An antibody approaching this site on the halobacterial output domain-containing protein from Haloarcula faces a mixed surface. Acidic and basic side chains lie among prolines, alanines and small polar residues on helices and loops, so a binder must cover nonpolar patches while finding partners for the polar groups it buries.

Target sequence: MKRPVDPSTPVHIAVKETIAALEDCHPTQLGSLEMVVDGERLDAVLDAPSEELPMLFQYCGYTVSVDDTGTLCVEN

Starting antibody Fv: VH: QVHLVQSGAEVKKPGASVKVSCKASGYNVRNHPIHWVRQAPGQRLEWMGWIHLGRRATRYSQKFQDRVTITRDTSASTAYMELSSLRSEDTAVYYCALIDRRSDYNGLGIWGQGTMVTVSS VL: DIVMTQSPDSLAVSLGERATINCKSSQNLSGFSPTVIRLAWYQQKPGQPPKLLFYWASSRASGVPDRFSGSGSGTDFTLTISSLQAEDVAVYYCHQNAQYPYTFGGGTKVEIK

The predicted pose of the binder on its target:
């Protein structure tokens, strides 16, 4: 699943909302994102230098990435 | 322990401009937008726009787009809202607010104390 | 623009009784999932900024008493206070952040009967 991240939404919230939609559950039912990724770094990802992108991590059995175009990708 | 501290109350004449400041203290908020919301006496809250302190991105409500300018000083963790061509209808409390990044809240969890702007002839 | 319509405009409830506040959106707020709804509730007391009560329609913000509950989906949302306390006297606003411009309801003033 691919989607652009709206700048008004913190990246960590966009990740939780996207995966909650894929899991057909409420976002509060997901495990802590802080257990798998640095939340401060994740929320700053759209301002990161291009050599530090894409940011890639595993969460809830998905591979999550944010690329240099500001696109969130979530895959099984 | 995170605070948004706004500049003091202002009294303005019609046709003037006002610039309200909003300083984030307690932690760095440059990775989240600061929203501006106003409330005229006895009226509903009204979203005006937001600015991302780190990304130089802004969004304005179309209602205010011709008269409002939202700016920032990233080094001071401060956002500014300037409203020009003031009218009596612009008399309101002006708030800044943000989503608290330390939580999963998809809502404005941190609010400034508000800045009263009075426009009178 | 998404219009948020609250009812009633004001509500007088005896201490300990149930208060029910309704909010209707002019468009569906269930974006790509019925479980991810960008609807929030705020409480505002005189001279104070708003306080976030609920987000994602039914998710409780920290420090909000259990007597408050949020529910609804699609276009119809409800904030319920199961047993009104004196400190619950306030104006309550619903708010959508699903589509620009973000918009608030007209407010519901809750008073003690």
């Amino acid at each position: 699943m691919k989607r652009p991240v709206d700048p008004s939404t913190p990246v960590h919230i966009a990740v939780k909302e996207t995966i909650a939609a894929l899991e057909d559950c409420h976002p509060t039912q997901l495990g802590s994102l802080e257990m798998v990724v640095d939340g401060e770094r994740l929320d700053a990802v759209l301002d990161a230098p291009s050599e530090e992108l894409p940011m890639l991590f595993q969460y809830c059995g998905y591979t999550v990435s944010v690329d240099d175009t500001g696109t969130l990708c979530v895959e099984n | 322990q995170v605070h948004l501290v706004q500049s003091g109350a202002e009294v303005k004449k019609p046709g003037a401009s006002v610039k309200v400041s909003c300083k984030a203290s307690g932690y760095n908020v440059r990775n989240h937008p600061i929203h501006w919301v106003r409330q005229a006496p006895g009226q509903r809250l009204e979203w005006m726009g937001w600015i991302h302190l780190g990304r130089r991105a802004t969004r304005y409500s179309q209602k205010f787009q011709d008269r409002v300018t939202i700016t920032r000083d990233t080094s001071a963790s401060t956002a500014y809202m300037e409203l020009s061509s003031l009218r009596s209808e612009d008399t309101a409390v002006y708030y800044c607010a943000l989503i608290d990044r330390r939580s999963d809240y998809n809502g404005l969890g941190i609010w400034g104390q508000g800045t009263m702007v009075t426009v009178s002839s | 623009d998404i219009v948020m319509t609250q009812s009633p405009d004001s509500l007088a409830v005896s201490l300990g009784e149930r208060a029910t506040i309704n909010c209707k959106s002019s468009q569906n707020l269930s974006g790509f999932s019925p479980t991810v709804i960008r609807l929030a509730w705020y409480q505002q007391k005189p001279g104070q900024p708003p306080k976030l009560l609920f987000y994602w329609a039914s998710s409780r913000a920290s420090g909000v008493p259990d007597r408050f509950s949020g529910s609804g989906s699609g276009t119809d949302f409800t904030l319920t206070i199961s047993s009104l306390q004196a400190e619950d006297v306030a104006v309550y606003y619903c708010h959508q952040n699903a589509q620009y411009p973000y918009t608030f309801g007209g407010g519901t003033k809750v008073e003690i009967k």

All structures and binding outcomes here are computational estimates, and none has been measured. Antibody residues carry HC (heavy chain) or LC (light chain), unprefixed residues belong to the target, and numbering is sequential along each chain. Each mutant is built on and compared with the current lead, initially the starting antibody.

## Mutant 1

Following HC S103G and LC S33M, the antibody is predicted to bind much more weakly. In the lead, HC S103 in CDR-H3 makes a backbone hydrogen bond to H12, and LC S33 in CDR-L1 rests against A21. The mutant has no reliable pose, so added flexibility from glycine and crowding by methionine are only possible explanations.

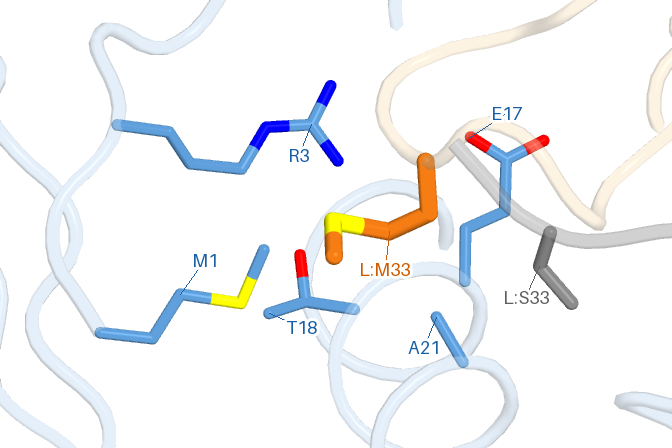
LC S33M, overlaid on the earlier pose near R3, E17 and A21, with the old side chain gray, the new one orange and target residues blue. These views use one predicted model apiece and draw its polar contacts as dashes; the description keeps to bonds found in a majority of the models.

## Mutant 2

If LC F32P and LC S59T were made, binding would probably be compromised. The CDR-L1 phenylalanine spans R3, E17, T18 and A21, whereas proline reaches only R3 and E17. LC T59 in CDR-L2 settles against T28, which serine only grazed, but this apparently cannot offset the lost helix coverage.

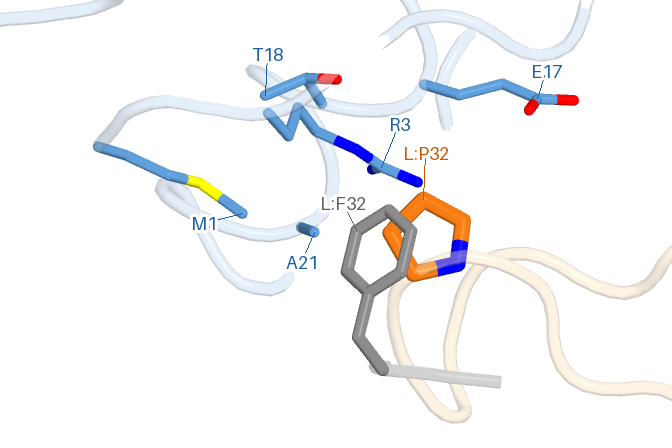
LC F32P beside R3, E17, T18 and A21.

## Mutant 3

Once HC S103T and LC F32L are made, the modelled interaction is strengthened, and this becomes the current lead. Threonine keeps the backbone bond to H12, and HC R101 adds another. Leucine gives up T18 but holds R3, E17 and A21, while LC V36 gains A20 and A21. The smaller side chain may let CDR-L1 settle closer, though either mutation could be responsible.

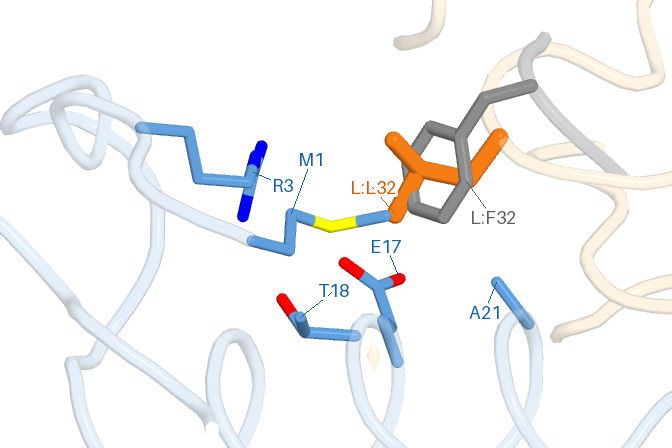
LC F32L beside R3, E17, T18 and A21.

## Mutant 4

Predicted affinity following LC T35V and LC V36F falls sharply. LC T35 touches D24 and C25 and hydrogen-bonds to the C25 backbone, while LC V36 nestles among E17, A20, A21 and P27. No dependable pose emerges. Valine lacks threonine's hydroxyl, and phenylalanine may be too large for the space.

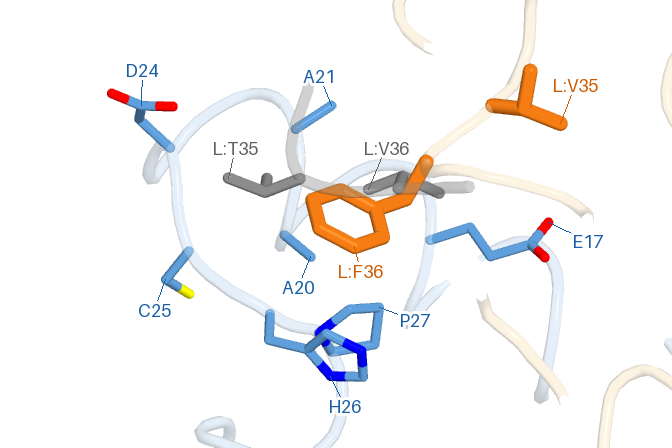
LC T35V and LC V36F near E17, A20, A21 and the D24–P27 segment.

## Mutant 5

Following LC R38Q and LC Y55D, the antibody is expected to bind more weakly. Arginine hydrogen-bonds to T9 and forms a salt bridge with E17; neutral glutamine retains only a hydrogen bond to E17. Framework residue LC Y55 merely brushes T28, and aspartate makes no lasting contact. Both CDR-H3 bonds to H12 also disappear, so the cost may extend beyond the missing charge.

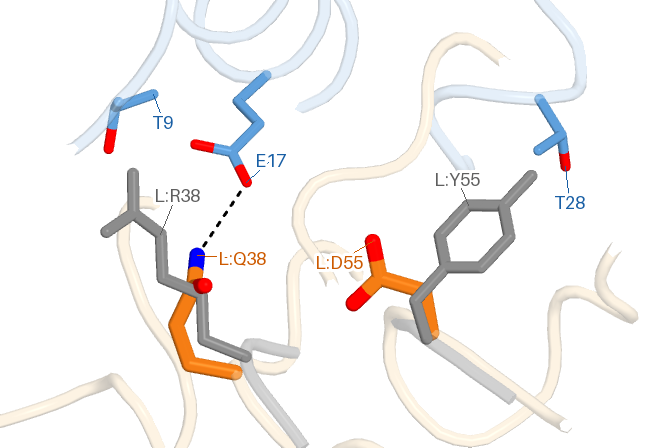
LC R38Q and LC Y55D with T9, E17 and T28.

## Mutant 6

If HC R30N and LC W56M were made, binding would probably be severely compromised. HC R30 in CDR-H1 pairs with D47. LC W56 in CDR-L2 lies across E17, H26, P27 and T28, hydrogen-bonding to E17 and, through backbone, to H26. The mutant cannot be placed with confidence, plausibly because asparagine lacks the charge and methionine lacks the broad ring and its NH donor.

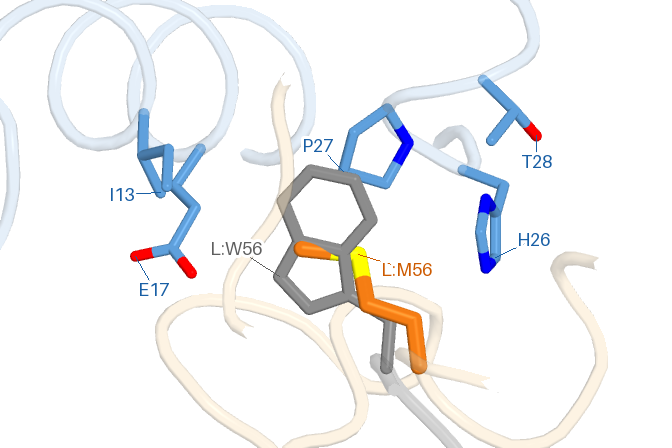
LC W56M near I13, E17, H26, P27 and T28.

## Mutant 7

Once HC P33Y and LC Y100L are made, the computed interaction is badly undermined. The CDR-H1 proline touches S8; tyrosine adds packing and a backbone hydrogen bond at P7, but HC H52 and HC R55 lose that residue, and the HC R30 salt bridge breaks. In CDR-L3, leucine cannot replace the hydrogen bonds from LC Y100 to D6 and S8.

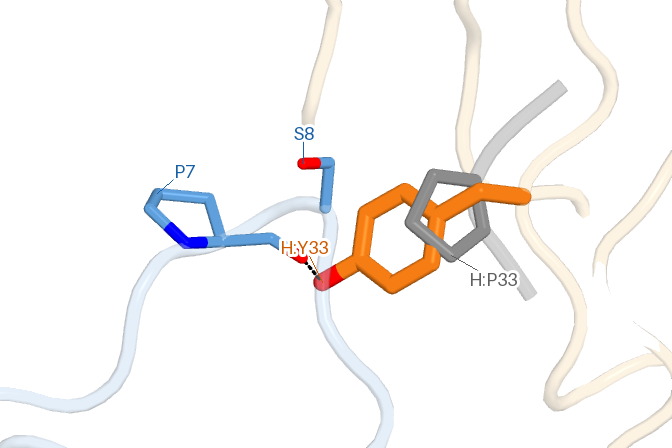
HC P33Y beside P7 and S8.

## Mutant 8

Predicted affinity following HC N106P and LC R38Y decreases. In CDR-H3, proline keeps asparagine's contact with I13 but loses its hydrogen bond to E17. Tyrosine touches and hydrogen-bonds to E17, yet gives up the salt bridge and the T9 bond. The carboxylate thus loses both a donor and its countercharge, a likely cost.

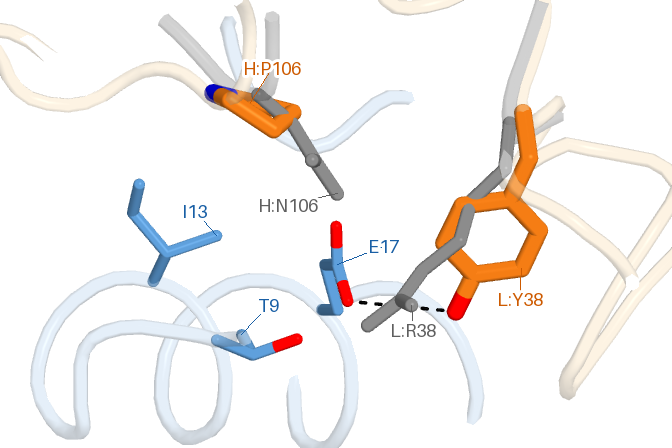
HC N106P and LC R38Y around T9, I13 and E17.

## Mutant 9

Following HC P33F and LC Y55G, the antibody is predicted to bind far more weakly. Glycine removes only a marginal touch on T28, although the tyrosine could also support the antibody's own structure. Phenylalanine covers P7 and S8, but again HC H52 and HC R55 leave P7 and HC R30 loses D47. The repetition suggests that a ring here displaces its neighbours.

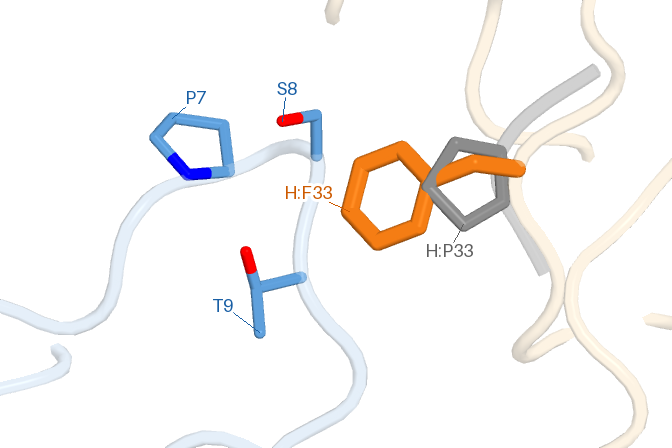
HC P33F next to P7, S8 and T9.

## Mutant 10

If LC T35V and LC Y100Q were made, binding would probably suffer greatly. Valine still touches C25 but loses D24 and the hydrogen bond to the C25 backbone. Glutamine only skims S8, where tyrosine bonded to both D6 and S8. Similar shape at one position and polarity at the other seem insufficient without well-placed hydroxyls.

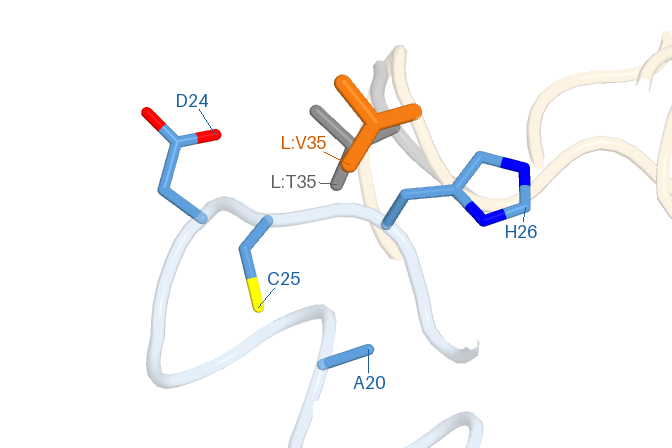
LC T35V near A20, D24, C25 and H26.

## Mutant 11

Once HC N31Y and LC G31Y are made, the modelled interaction is strengthened, and both are carried forward. HC N31 reaches D43 and A44; tyrosine extends over L46 and D47 and hydrogen-bonds to D47. A ring tipped with a donor suits this partly nonpolar, partly acidic patch. LC Y31 adds a hydrogen bond to R3 where glycine had no steady contact, so credit cannot be assigned to either alone.

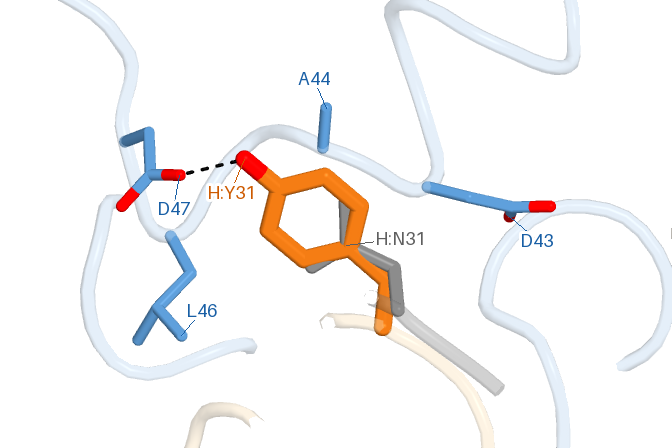
HC N31Y against D43, A44, L46 and D47.

## Mutant 12

Predicted affinity following HC P33M and HC R101G drops. Glycine surrenders arginine's packing and salt bridge at E40 and its backbone bond to H12. Methionine spreads from S8 onto P7 and T9 but, like the aromatic replacements, coincides with HC H52 and HC R55 losing P7. More contact at one residue can evidently mean less for its neighbours.

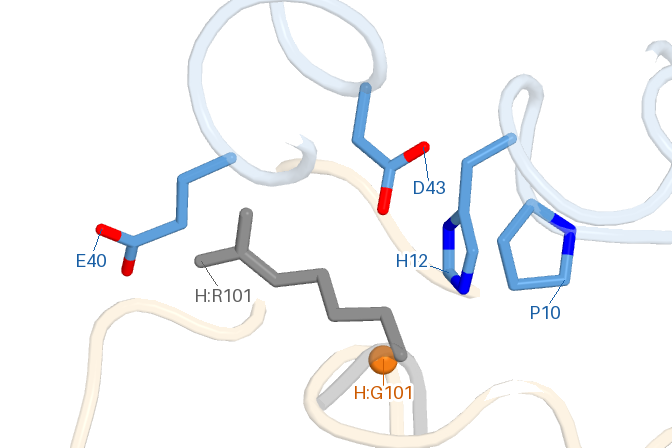
HC R101G near P10, H12, E40 and D43.

## Mutant 13

Following HC W50S and LC L32H, the antibody is expected to bind less tightly. In CDR-H2, tryptophan's packing on P7 and S8 gives way to a serine hydrogen bond to S8. Histidine keeps R3 but loses leucine's E17 and A21 contacts, and both CDR-H1 bonds to D47 vanish. Polar replacements appear to be poor substitutes for this nonpolar coverage.

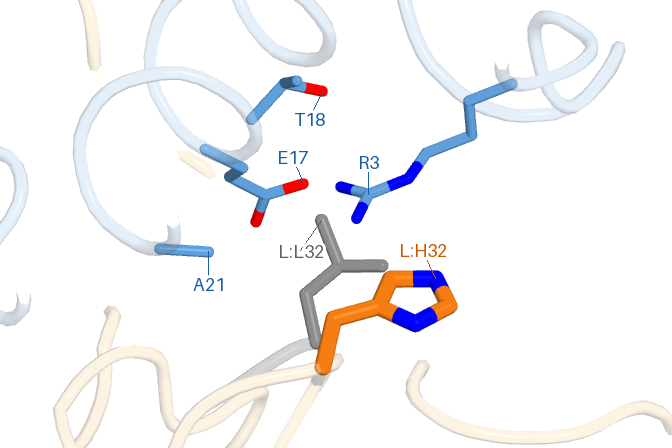
LC L32H beside R3, E17, T18 and A21.

## Mutant 14

If LC L32V and LC S33I were made, binding would probably be much weaker. Valine holds A21 but no longer reaches R3 or E17, and isoleucine touches just A21, as serine did. LC T35 loses D24 and LC V36 loses A21, suggesting that two adjacent β-branched residues unsettle the loop.

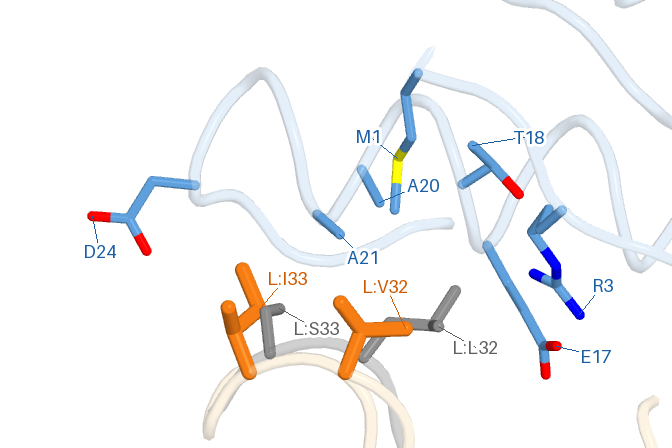
LC L32V and LC S33I near R3, E17, A21 and D24.

## Mutant 15

Once HC R101Y is made, the computed interaction is strengthened, giving a new lead. Tyrosine preserves the backbone bond to H12 and the packing on E40, so the salt bridge appears dispensable. HC H32 gains D43, and HC R55 trades P7 for a hydrogen bond to the D68 backbone. This lone mutation earns the credit, perhaps through those neighbouring adjustments.

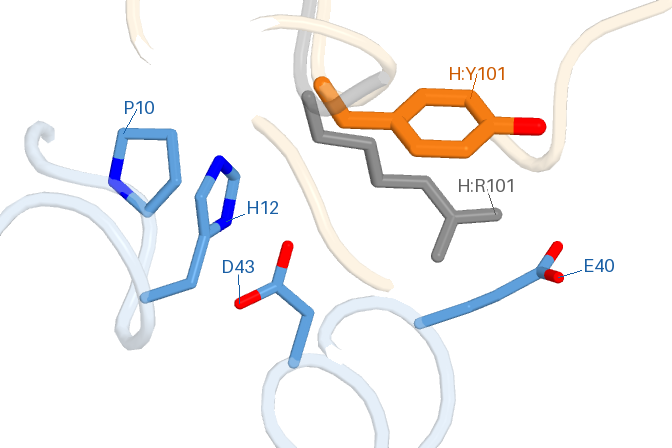
HC R101Y near P10, H12, E40 and D43.

## Mutant 16

Predicted affinity following HC R30P and HC T103I decreases steeply. Proline loses the D47 salt bridge, while adjacent HC Y31 loses L46 and its hydrogen bond to D47, pointing to a disturbed CDR-H1. Isoleucine keeps threonine's backbone bond to H12, so the contacts do not reveal its contribution.

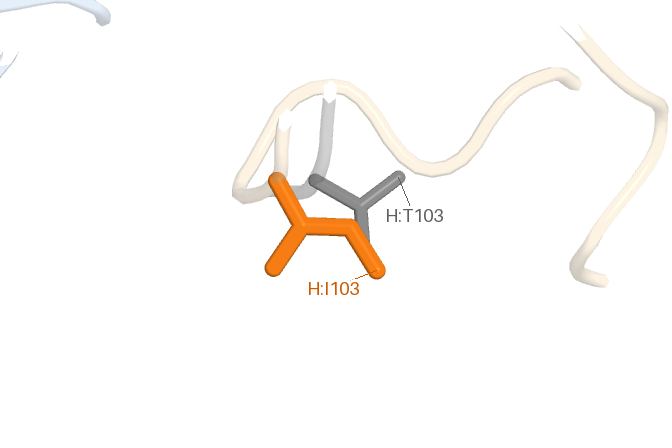
HC T103I, with no target residue close enough to be drawn.

## Mutant 17

Following HC Y31I and LC Y31S, the antibody is predicted to bind more weakly. Isoleucine retains D43 and A44 but loses L46 and D47, hydrogen bond included, and HC Y101 loses H12. LC Y31 only grazes R3 and E17 in the current lead, and serine has no steady contact, so the HC change seems the likelier cause.

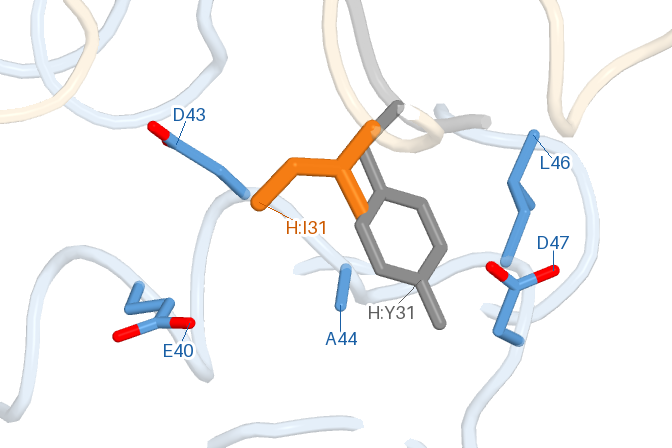
HC Y31I near D43, A44, L46 and D47.

## What the target asks for

The best design is mutant 15, which carries HC N31Y, HC R101Y, HC S103T, LC G31Y and LC F32L and is predicted to bind far better than the starting antibody.

Final sequence: VH: QVHLVQSGAEVKKPGASVKVSCKASGYNVRYHPIHWVRQAPGQRLEWMGWIHLGRRATRYSQKFQDRVTITRDTSASTAYMELSSLRSEDTAVYYCALIDYRTDYNGLGIWGQGTMVTVSS VL: DIVMTQSPDSLAVSLGERATINCKSSQNLSYLSPTVIRLAWYQQKPGQPPKLLFYWASSRASGVPDRFSGSGSGTDFTLTISSLQAEDVAVYYCHQNAQYPYTFGGGTKVEIK

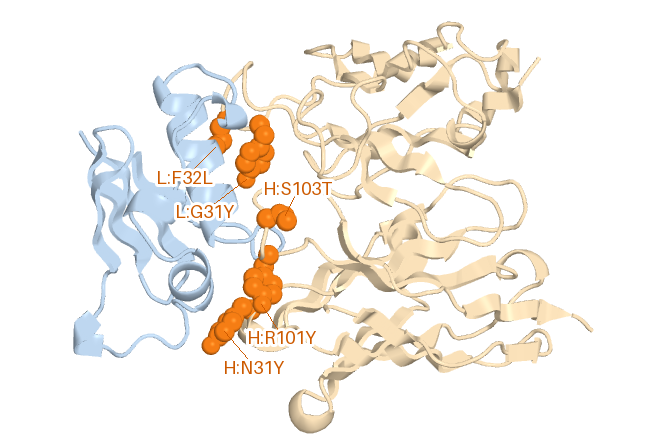
The final complex, with the target pale blue, the antibody pale orange and side chains that differ from the start as orange spheres.

The predictions favor surrounding E17 with a positive charge at LC R38 and donors at LC W56 and HC N106, with leucine at LC 32 and compact valine at LC 36 covering the nearby helix. They favor hydroxyls at LC T35 for the C25 backbone and LC Y100 for D6 and S8, and proline at HC 33 beside the broad ring of HC W50. Around D47 they favor HC R30 and HC Y31, and near H12, tyrosine at HC 101 with threonine at HC 103.

They disfavor bulk at HC 33, glycine at these CDR-H3 positions, and removing the charges or donors facing E17 and D47. Because nearly all mutations came in pairs, these single-position preferences remain inferences; only the predicted gain from HC R101Y is isolated.